# Fitting a minibinder to alpha-ribazole phosphatase

This site on bacterial alpha-ribazole phosphatase posed a problem of mixed chemistry. Its loops and helices placed hydrophobic side chains beside charges and exposed backbone, so a binder had to cover greasy surface without stranding polar groups away from water. All structures and outcomes described here are model predictions, untested by experiment.

Target sequence: MKELYLMRHGQTLFNTLNKIQGWCDSPLTELGKSQARLAGEMLHAIPFDHYYCSTAERSSDTLELVAPGASYTRLKGLKERYFSVFEGESESLNPAMADYDAVFTKYGGESGEDVARRVVTTLTEIMEKPDHQCVLAVSHAGACMTFLGRWINPEQVLQDRRFSNCAVLHFTYDQGNFTFVEMLNIDGVKEHE

Starting binder sequence: SSEEEEAENQRILEAVLEVLIPIFDEIFGNEELSDEEAHEKFKKHYRKYTKDLNPKVKMEVFRVIFSKMALKLPDAPEEEVRDMAYRLQ

Modelled complex:
């Protein structure tokens, strides 16, 4: 049974400024770097054989802190949703959830279906490779949630929690199907005494 | 408690939107008004019903009204709709 660990990048400057961040980018904060290092501690015993991230620098910077020295591949298919003219604007301009796709696509952004199609395609192609038994991939909040929603209702996974920075969605993969196993987060990770 | 605050915020949000949405639809549905005239008429109602809201509820009201403006004004570019929405506040 092949394993996929899908992670959201660490906290960025735009996360702290409440700015819409899809294809635009901002650096990890010092907290974001600490989150990535804690995620590395959380995952250190997992025998990853291949590493991927999106083409966003916040994604590759996270991966480099999670798995120092690992060789990795950057993929456009793992990018966050494209928000078009909203990129870098205040999150107060986020449409109401009922109109989310309609407003963004009106102005040239991606729909949730656009994101789902490319993320599912990309991760399926990764997991079909014969020497890929345990893969770590770093992506983004919206992309991860959109992917998760293809396989299980995200509300059942999150309940009342948010999908936090450096949280990890664990799936098994078999013959075109991803099965959700669990969500791992760094909130319970403590420094060794 | 945080759960009590969220429930109260949601109740307040729903109450405010029950007032503002019909007013928005009437004003922006009036073909005799220009977009600027509709905006000036609606702005008075928007400010009246949002002035004492806490920031989280005020932000959610803004998001709903911005979304309605964006979809109702199909020929307006995003920058103009954004400017109109910000000027409500």
């Amino acid at each position: 049974m092949k394993e996929l660990y899908l992670m959201r990048h660490g906290q960025t400057l735009f996360n702290t400024l409440n700015k819409i961040q899809g294809w635009c980018d901002s650096p990890l904060t010092e907290l974001g770097k600490s989150q990535a290092r804690l995620a590395g501690e959380m995952l250190h015993a997992i025998p990853f054989d291949h590493y991927y991230c999106s083409t966003a620098e916040r994604s590759s910077d996270t991966l480099e802190l999670v798995a120092p020295g690992a060789s990795y591949t950057r993929l456009k298919g793992l990018k966050e949703r494209y928000f078009s003219v909203f990129e870098g604007e205040s999150e107060s301009l986020n449409p109401a959830m009922a109109d989310y796709d309609a407003v963004f696509t009106k102005y040239g952004g991606e729909s949730g279906e656009d994101v789902a199609r490319r993320v599912v395609t990309t991760l399926t192609e990764i997991m079909e490779k014969p020497d890929h038994q345990c893969v770590l991939a770093v992506s983004h909040a919206g992309a991860c949630m959109t992917f998760l929603g293809r396989w299980i209702n995200p509300e059942q996974v999150l309940q009342d929690r948010r999908f936090s920075n450096c949280a990890v969605l664990h799936f098994t993969y078999d013959q075109g199907n991803f099965t959700f196993v669990e969500m791992l987060n760094i909130d319970g990770v403590k420094e060794h005494e | 408690s945080s759960e009590e605050e969220e429930a109260e915020n949601q109740r307040i949000l729903e109450a405010v939107l029950e007032v503002l949405i019909p007013i928005f639809d009437e004003i922006f549905g009036n073909e005799e008004l220009s977009d600027e005239e509709a905006h000036e008429k609606f702005k008075k109602h928007y400010r009246k019903y949002t002035k004492d809201l806490n920031p989280k509820v005020k932000m959610e009201v803004f998001r709903v009204i911005f979304s309605k403006m964006a979809l109702k004004l199909p020929d307006a570019p995003e920058e103009e709709v954004r400017d109109m929405a910000y000027r409500l506040q």

The 89-residue binder met the target mainly through helices 3 and 4. Each round mutated the template, meaning the best design up to that point.

## Round 1: Phe66 to Leu

Binder Phe66, in helix 3, rested against target Phe86 and Leu93. Replacing it with Leu was predicted to impair binding. The variant could not be placed confidently, perhaps because the smaller side chain underfilled this hydrophobic patch.

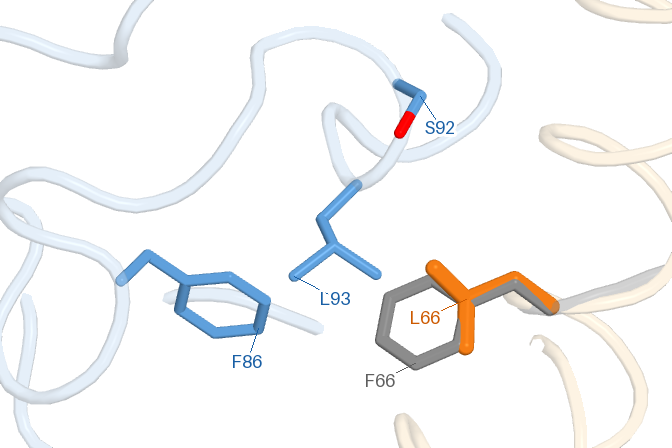
Phe66 to Leu, overlaid on the template's pose, with the old side chain gray, the new one orange, and target Phe86, Ser92 and Leu93 blue. Each close-up shows one of several predicted models, with close polar atoms joined by dashes; the discussion ignores those that don't recur across predictions.

## Round 2: Phe66 to Met

Met was next substituted for the same ring beside target Phe86 and Leu93. This was predicted to be deleterious, and Phe66 stayed. No reliable pose emerged; a flexible chain may be a poor replacement for a broad, rigid face.

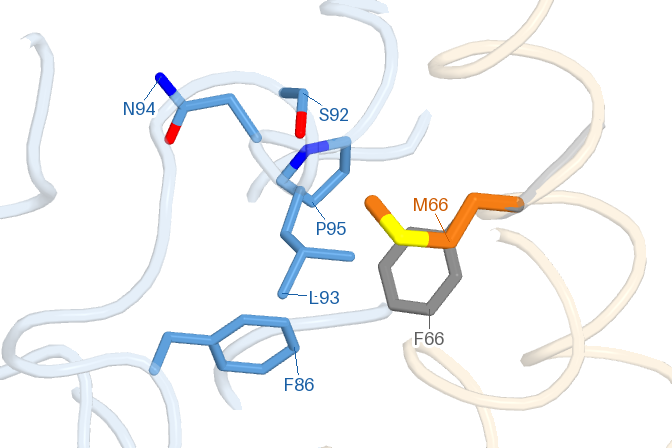
Phe66 to Met, overlaid on the template's pose, with target Phe86, Ser92, Leu93, Asn94 and Pro95.

## Round 3: Leu73 to Tyr

Binder Leu73, in the loop between helices 3 and 4, hydrogen-bonded through its backbone to target Lys106. Tyr was predicted to impair binding severely and was dropped. Placement became uncertain, which the old contact did not explain, since Tyr has the same backbone.

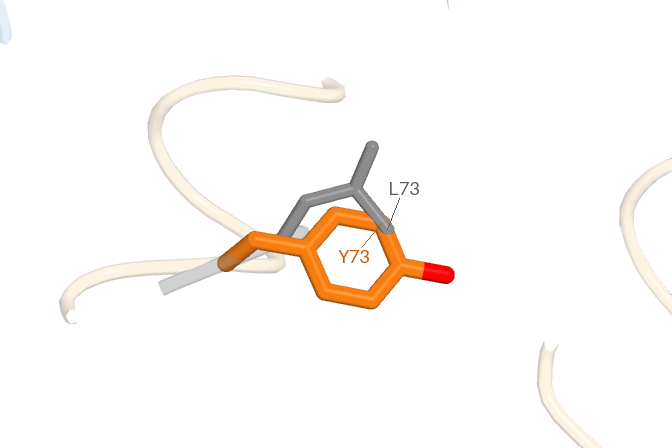
Leu73 to Tyr, with no target residue near enough to draw.

## Round 4: Arg82 to Lys

In helix 4, binder Arg82 lay against target Glu89 and Leu93, forming a salt bridge with the glutamate. Lys was predicted to improve binding and entered the template. It preserved those interactions, reached target Phe86 and hydrogen-bonded to the backbone of target Val85, while contacts shifted at binder Arg63, Ala70 and Glu78. Its compact charged tip probably suited this loop better than arginine's wide one.

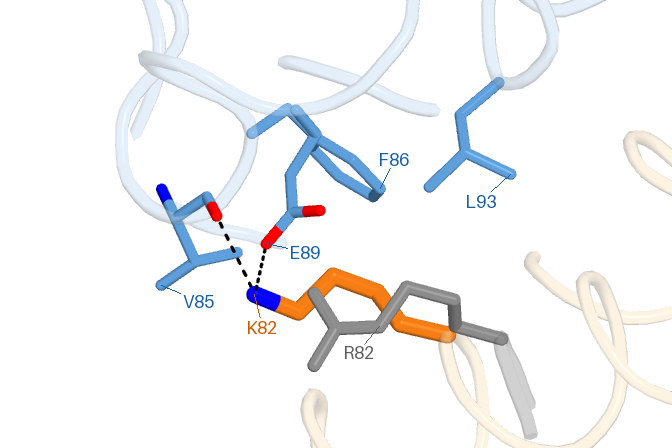
Arg82 to Lys, with target Val85, Phe86, Glu89 and Leu93.

## Round 5: Glu78 to His

Binder Glu78, also in helix 4, now touched target Val85 and Tyr107. The change to His was predicted to be beneficial and was kept. His added target Phe86 and Glu89 to those partners. A ring plausibly covered this patch better, and removing a negative charge near target Glu89 may have helped.

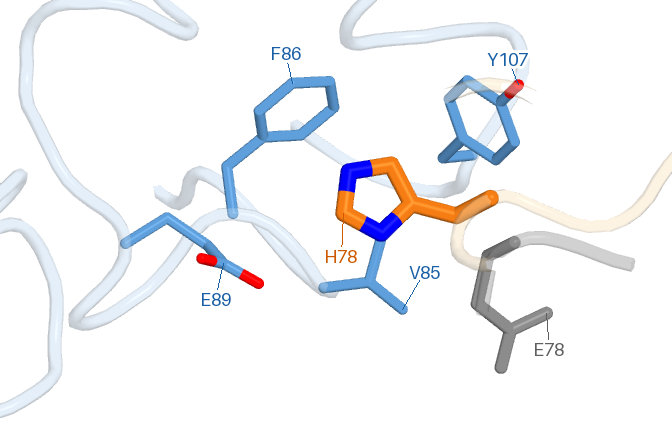
Glu78 to His, with target Val85, Phe86, Glu89 and Tyr107.

## Round 6: Pro74 to Val

Pro74, in the binder's loop, only grazed target Lys106. Val was predicted to improve binding and was carried forward. Its own contact remained marginal, but helix 3 traded several interactions, with binder Phe62 reaching target Ser92 and binder Phe66 reaching target Pro95. Releasing proline's backbone constraint may have let the helix settle differently.

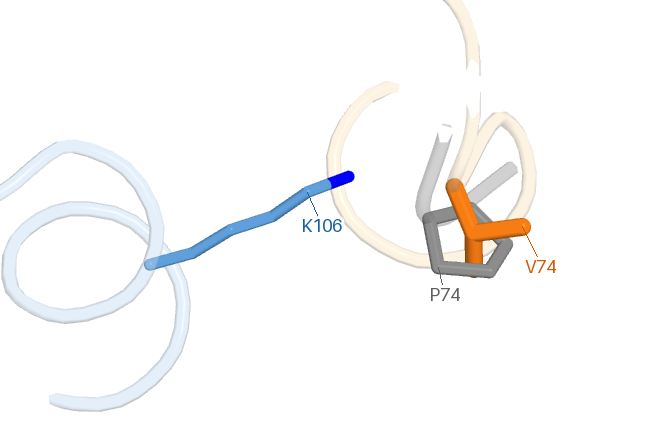
Pro74 to Val, with target Lys106.

## Round 7: Glu5 to Asp

Binder Glu5, in helix 1, had no lasting contact with the target. Shortening it to Asp was predicted to be strongly deleterious, so Glu remained. The modelled complex was unreliable. Contacts offered no explanation, though Asp generally favors helices less than Glu does.

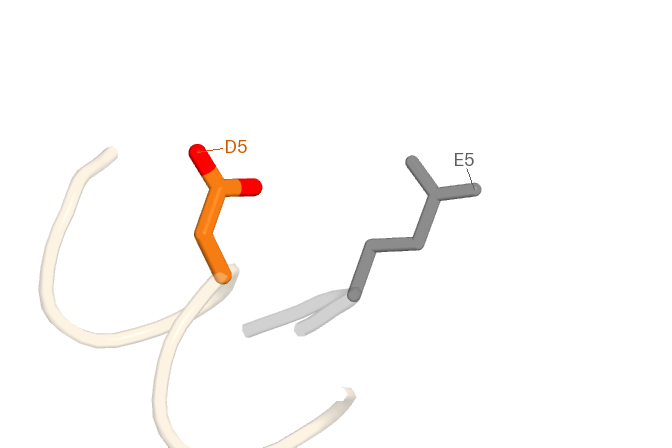
Glu5 to Asp, overlaid on the template's pose, with no target residue close enough to show.

## Round 8: Val64 to Phe

From helix 3, binder Val64 brushed target Ala96. Phe was predicted to impair binding and was not adopted. It sat more fully against that alanine, but binder Ala70 lost its backbone hydrogen bond to target Tyr107. The added bulk may have nudged the helix, so that a local gain carried a cost elsewhere.

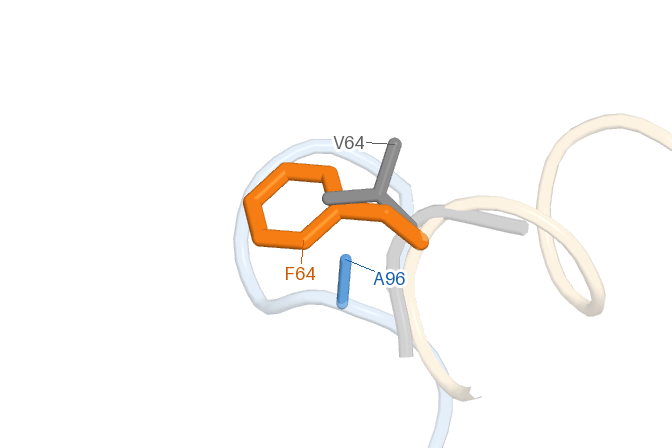
Val64 to Phe, with target Ala96.

## Round 9: Phe62 to Lys

Binder Phe62, in helix 3, covered target Ser92 and Leu93. Lys was predicted to impair binding greatly, leaving the template unchanged. No convincing arrangement was found, plausibly because a charge had replaced a ring against hydrophobic surface.

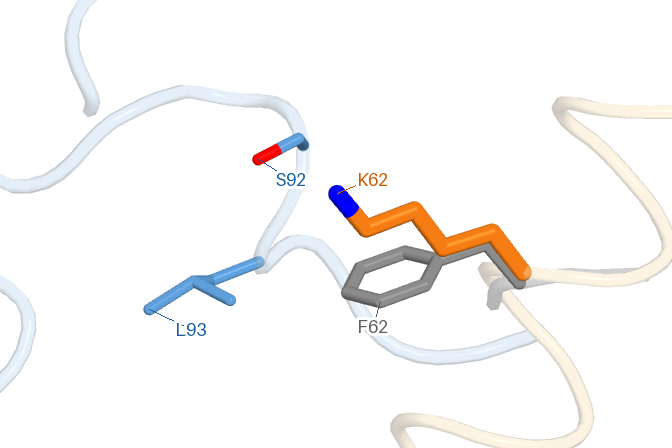
Phe62 to Lys, overlaid on the template's pose, with target Ser92 and Leu93.

## Round 10: Ser67 to Val

Binder Ser67, in helix 3, hydrogen-bonded to the backbone of target Ala96 and touched target Asp99. Val was predicted to be highly deleterious and was set aside. The pose became doubtful. Val lacks a hydroxyl, and its branched shape probably fitted this polar spot poorly.

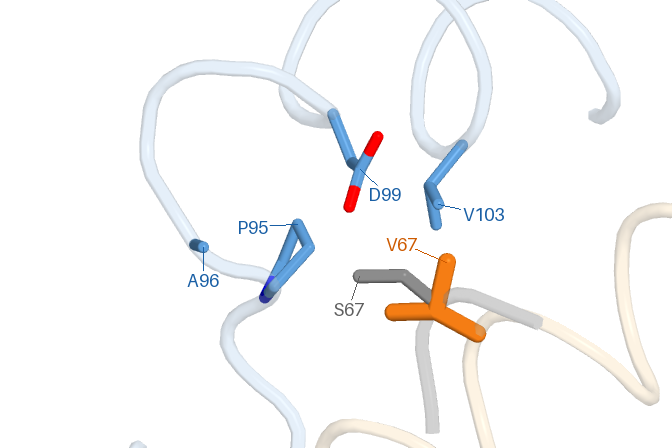
Ser67 to Val, with target Pro95, Ala96, Asp99 and Val103.

## Round 11: Phe62 to Tyr, Leu71 to Asn and Lys82 to Tyr

In helix 3, binder Phe62 met target Ser92 and Leu93, and binder Leu71 met target Asp99, Ala102 and Val103. Binder Lys82 held the salt bridge to target Glu89. Together, the mutations were predicted to impair binding sharply, and none was kept. There was no trustworthy pose. Lost charge pairing or weaker hydrophobic packing could have contributed, but no single mutation could be blamed.

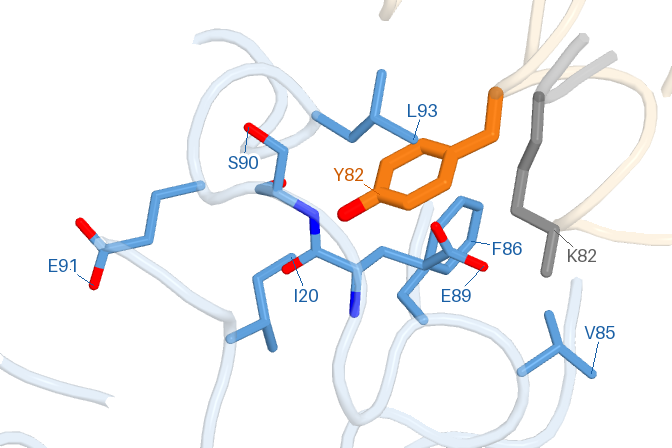
Lys82 to Tyr, overlaid on the template's pose, with target Ile20, Val85, Phe86, Glu89, Ser90, Glu91 and Leu93.

## Round 12: Val64 to Ile, Ala70 to Ser and Leu71 to Ala

Along helix 3, binder Val64 skimmed target Ala96, while binder Ala70 and Leu71 shared target Val103. The Ala70 backbone also hydrogen-bonded to target Lys106 and Tyr107. The combination was predicted to be severely deleterious and was discarded. Its placement was unresolved; thinner hydrophobic cover over target Val103 was one possible cause, though the effects were inseparable.

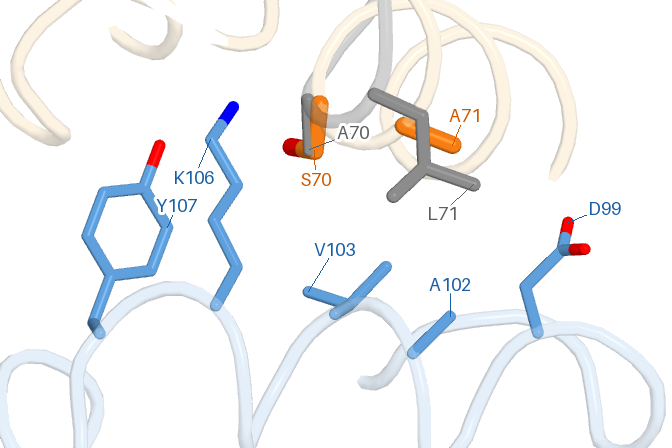
Ala70 to Ser and Leu71 to Ala, with target Asp99, Ala102, Val103, Lys106 and Tyr107.

## Round 13: Phe66 to Ile

Binder Phe66 by now spanned target Phe86, Leu93 and Pro95. Ile was predicted to impair binding heavily, so Phe stayed. Ile reached only target Leu93. Binder Lys82 lost its hold on target Val85 and Phe86, although binder His78 picked up the latter. As with Leu and Met, an aliphatic chain apparently could not replace the ring.

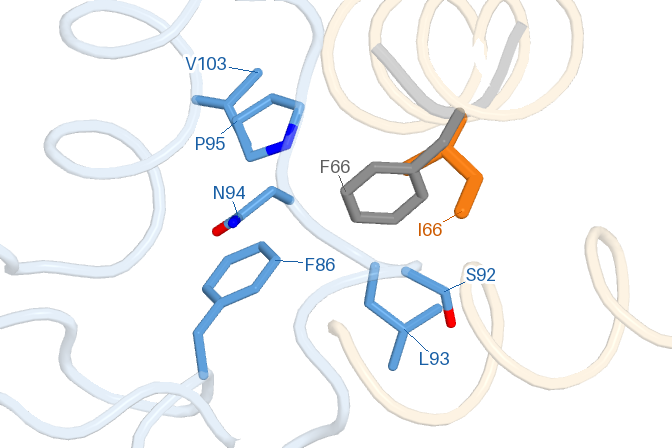
Phe66 to Ile, with target Phe86, Ser92, Leu93, Asn94, Pro95 and Val103.

## Round 14: Ala7 to Glu, Glu26 to Lys and His78 to Phe

Binder Ala7 and Glu26, in helix 1, had no persistent target partners, while binder His78 touched target Val85 and Tyr107. This set was predicted to be beneficial and joined the template. Phe78 additionally engaged target Phe86 and Glu89, helix 3 contacts shifted, and Glu7 and Lys26 still lacked steady partners. Better aromatic packing was a plausible reason, but the helix 1 mutations may also have contributed.

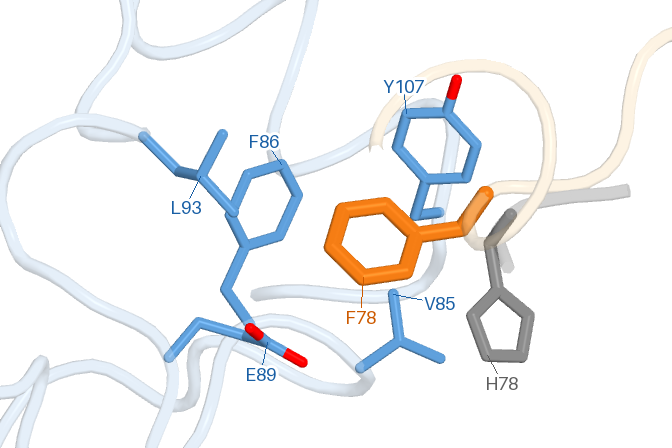
His78 to Phe, with target Val85, Phe86, Glu89, Leu93 and Tyr107.

## Round 15: Ala70 to Val

Binder Ala70 nestled against target Val103 and Tyr107, its backbone hydrogen-bonded to target Lys106. Val was predicted to be deleterious and was not retained. It kept those interactions and also leaned on the lysine, but binder Val64 parted from target Ala96. The larger side chain may have propped helix 3 outward.

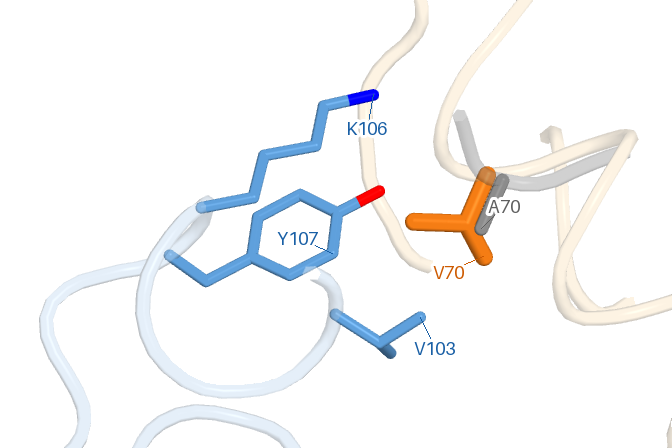
Ala70 to Val, with target Val103, Lys106 and Tyr107.

## What this target wants from a binder

The best design came from round 14 and was predicted to bind far better than the start. It carried Ala7 to Glu, Glu26 to Lys, Pro74 to Val, Glu78 to Phe and Arg82 to Lys.

Final binder sequence: SSEEEEEENQRILEAVLEVLIPIFDKIFGNEELSDEEAHEKFKKHYRKYTKDLNPKVKMEVFRVIFSKMALKLVDAPFEEVKDMAYRLQ

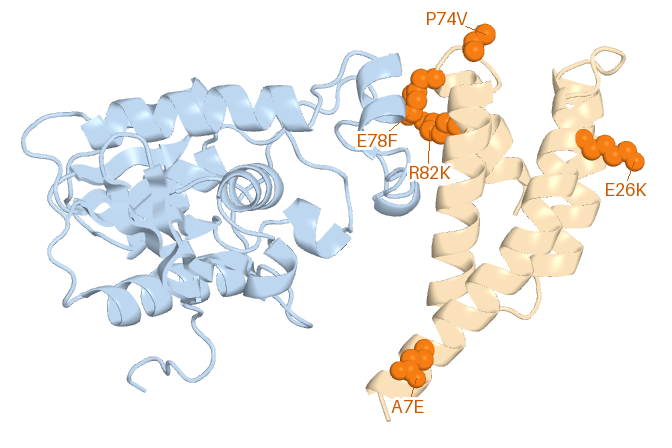
The final complex, with the target pale blue, the binder pale orange and side chains that differ from the start as orange spheres.

The predictions favored an aromatic center: binder Phe62, Phe66 and Tyr86 against target Leu93, with Phe66 also covering target Phe86. They preferred a ring to an acid at binder position 78, beside target Val85 and Tyr107, and Lys to Arg at 82, opposite target Glu89. Binder Ser67 supplied a small hydrogen-bonding side chain, while binder Ala70 and Leu71 covered target Val103. In the binder's loop, Leu73 and Val74 were preferred.

The predictions argued against aliphatic replacements at binder position 66, a positive charge at 62, Val at 67 and extra bulk at 64 or 70. Even a conservative change away from the interface, Asp at binder position 5, was disfavored. Overall, they favored added packing that left room for the small residues along helix 3.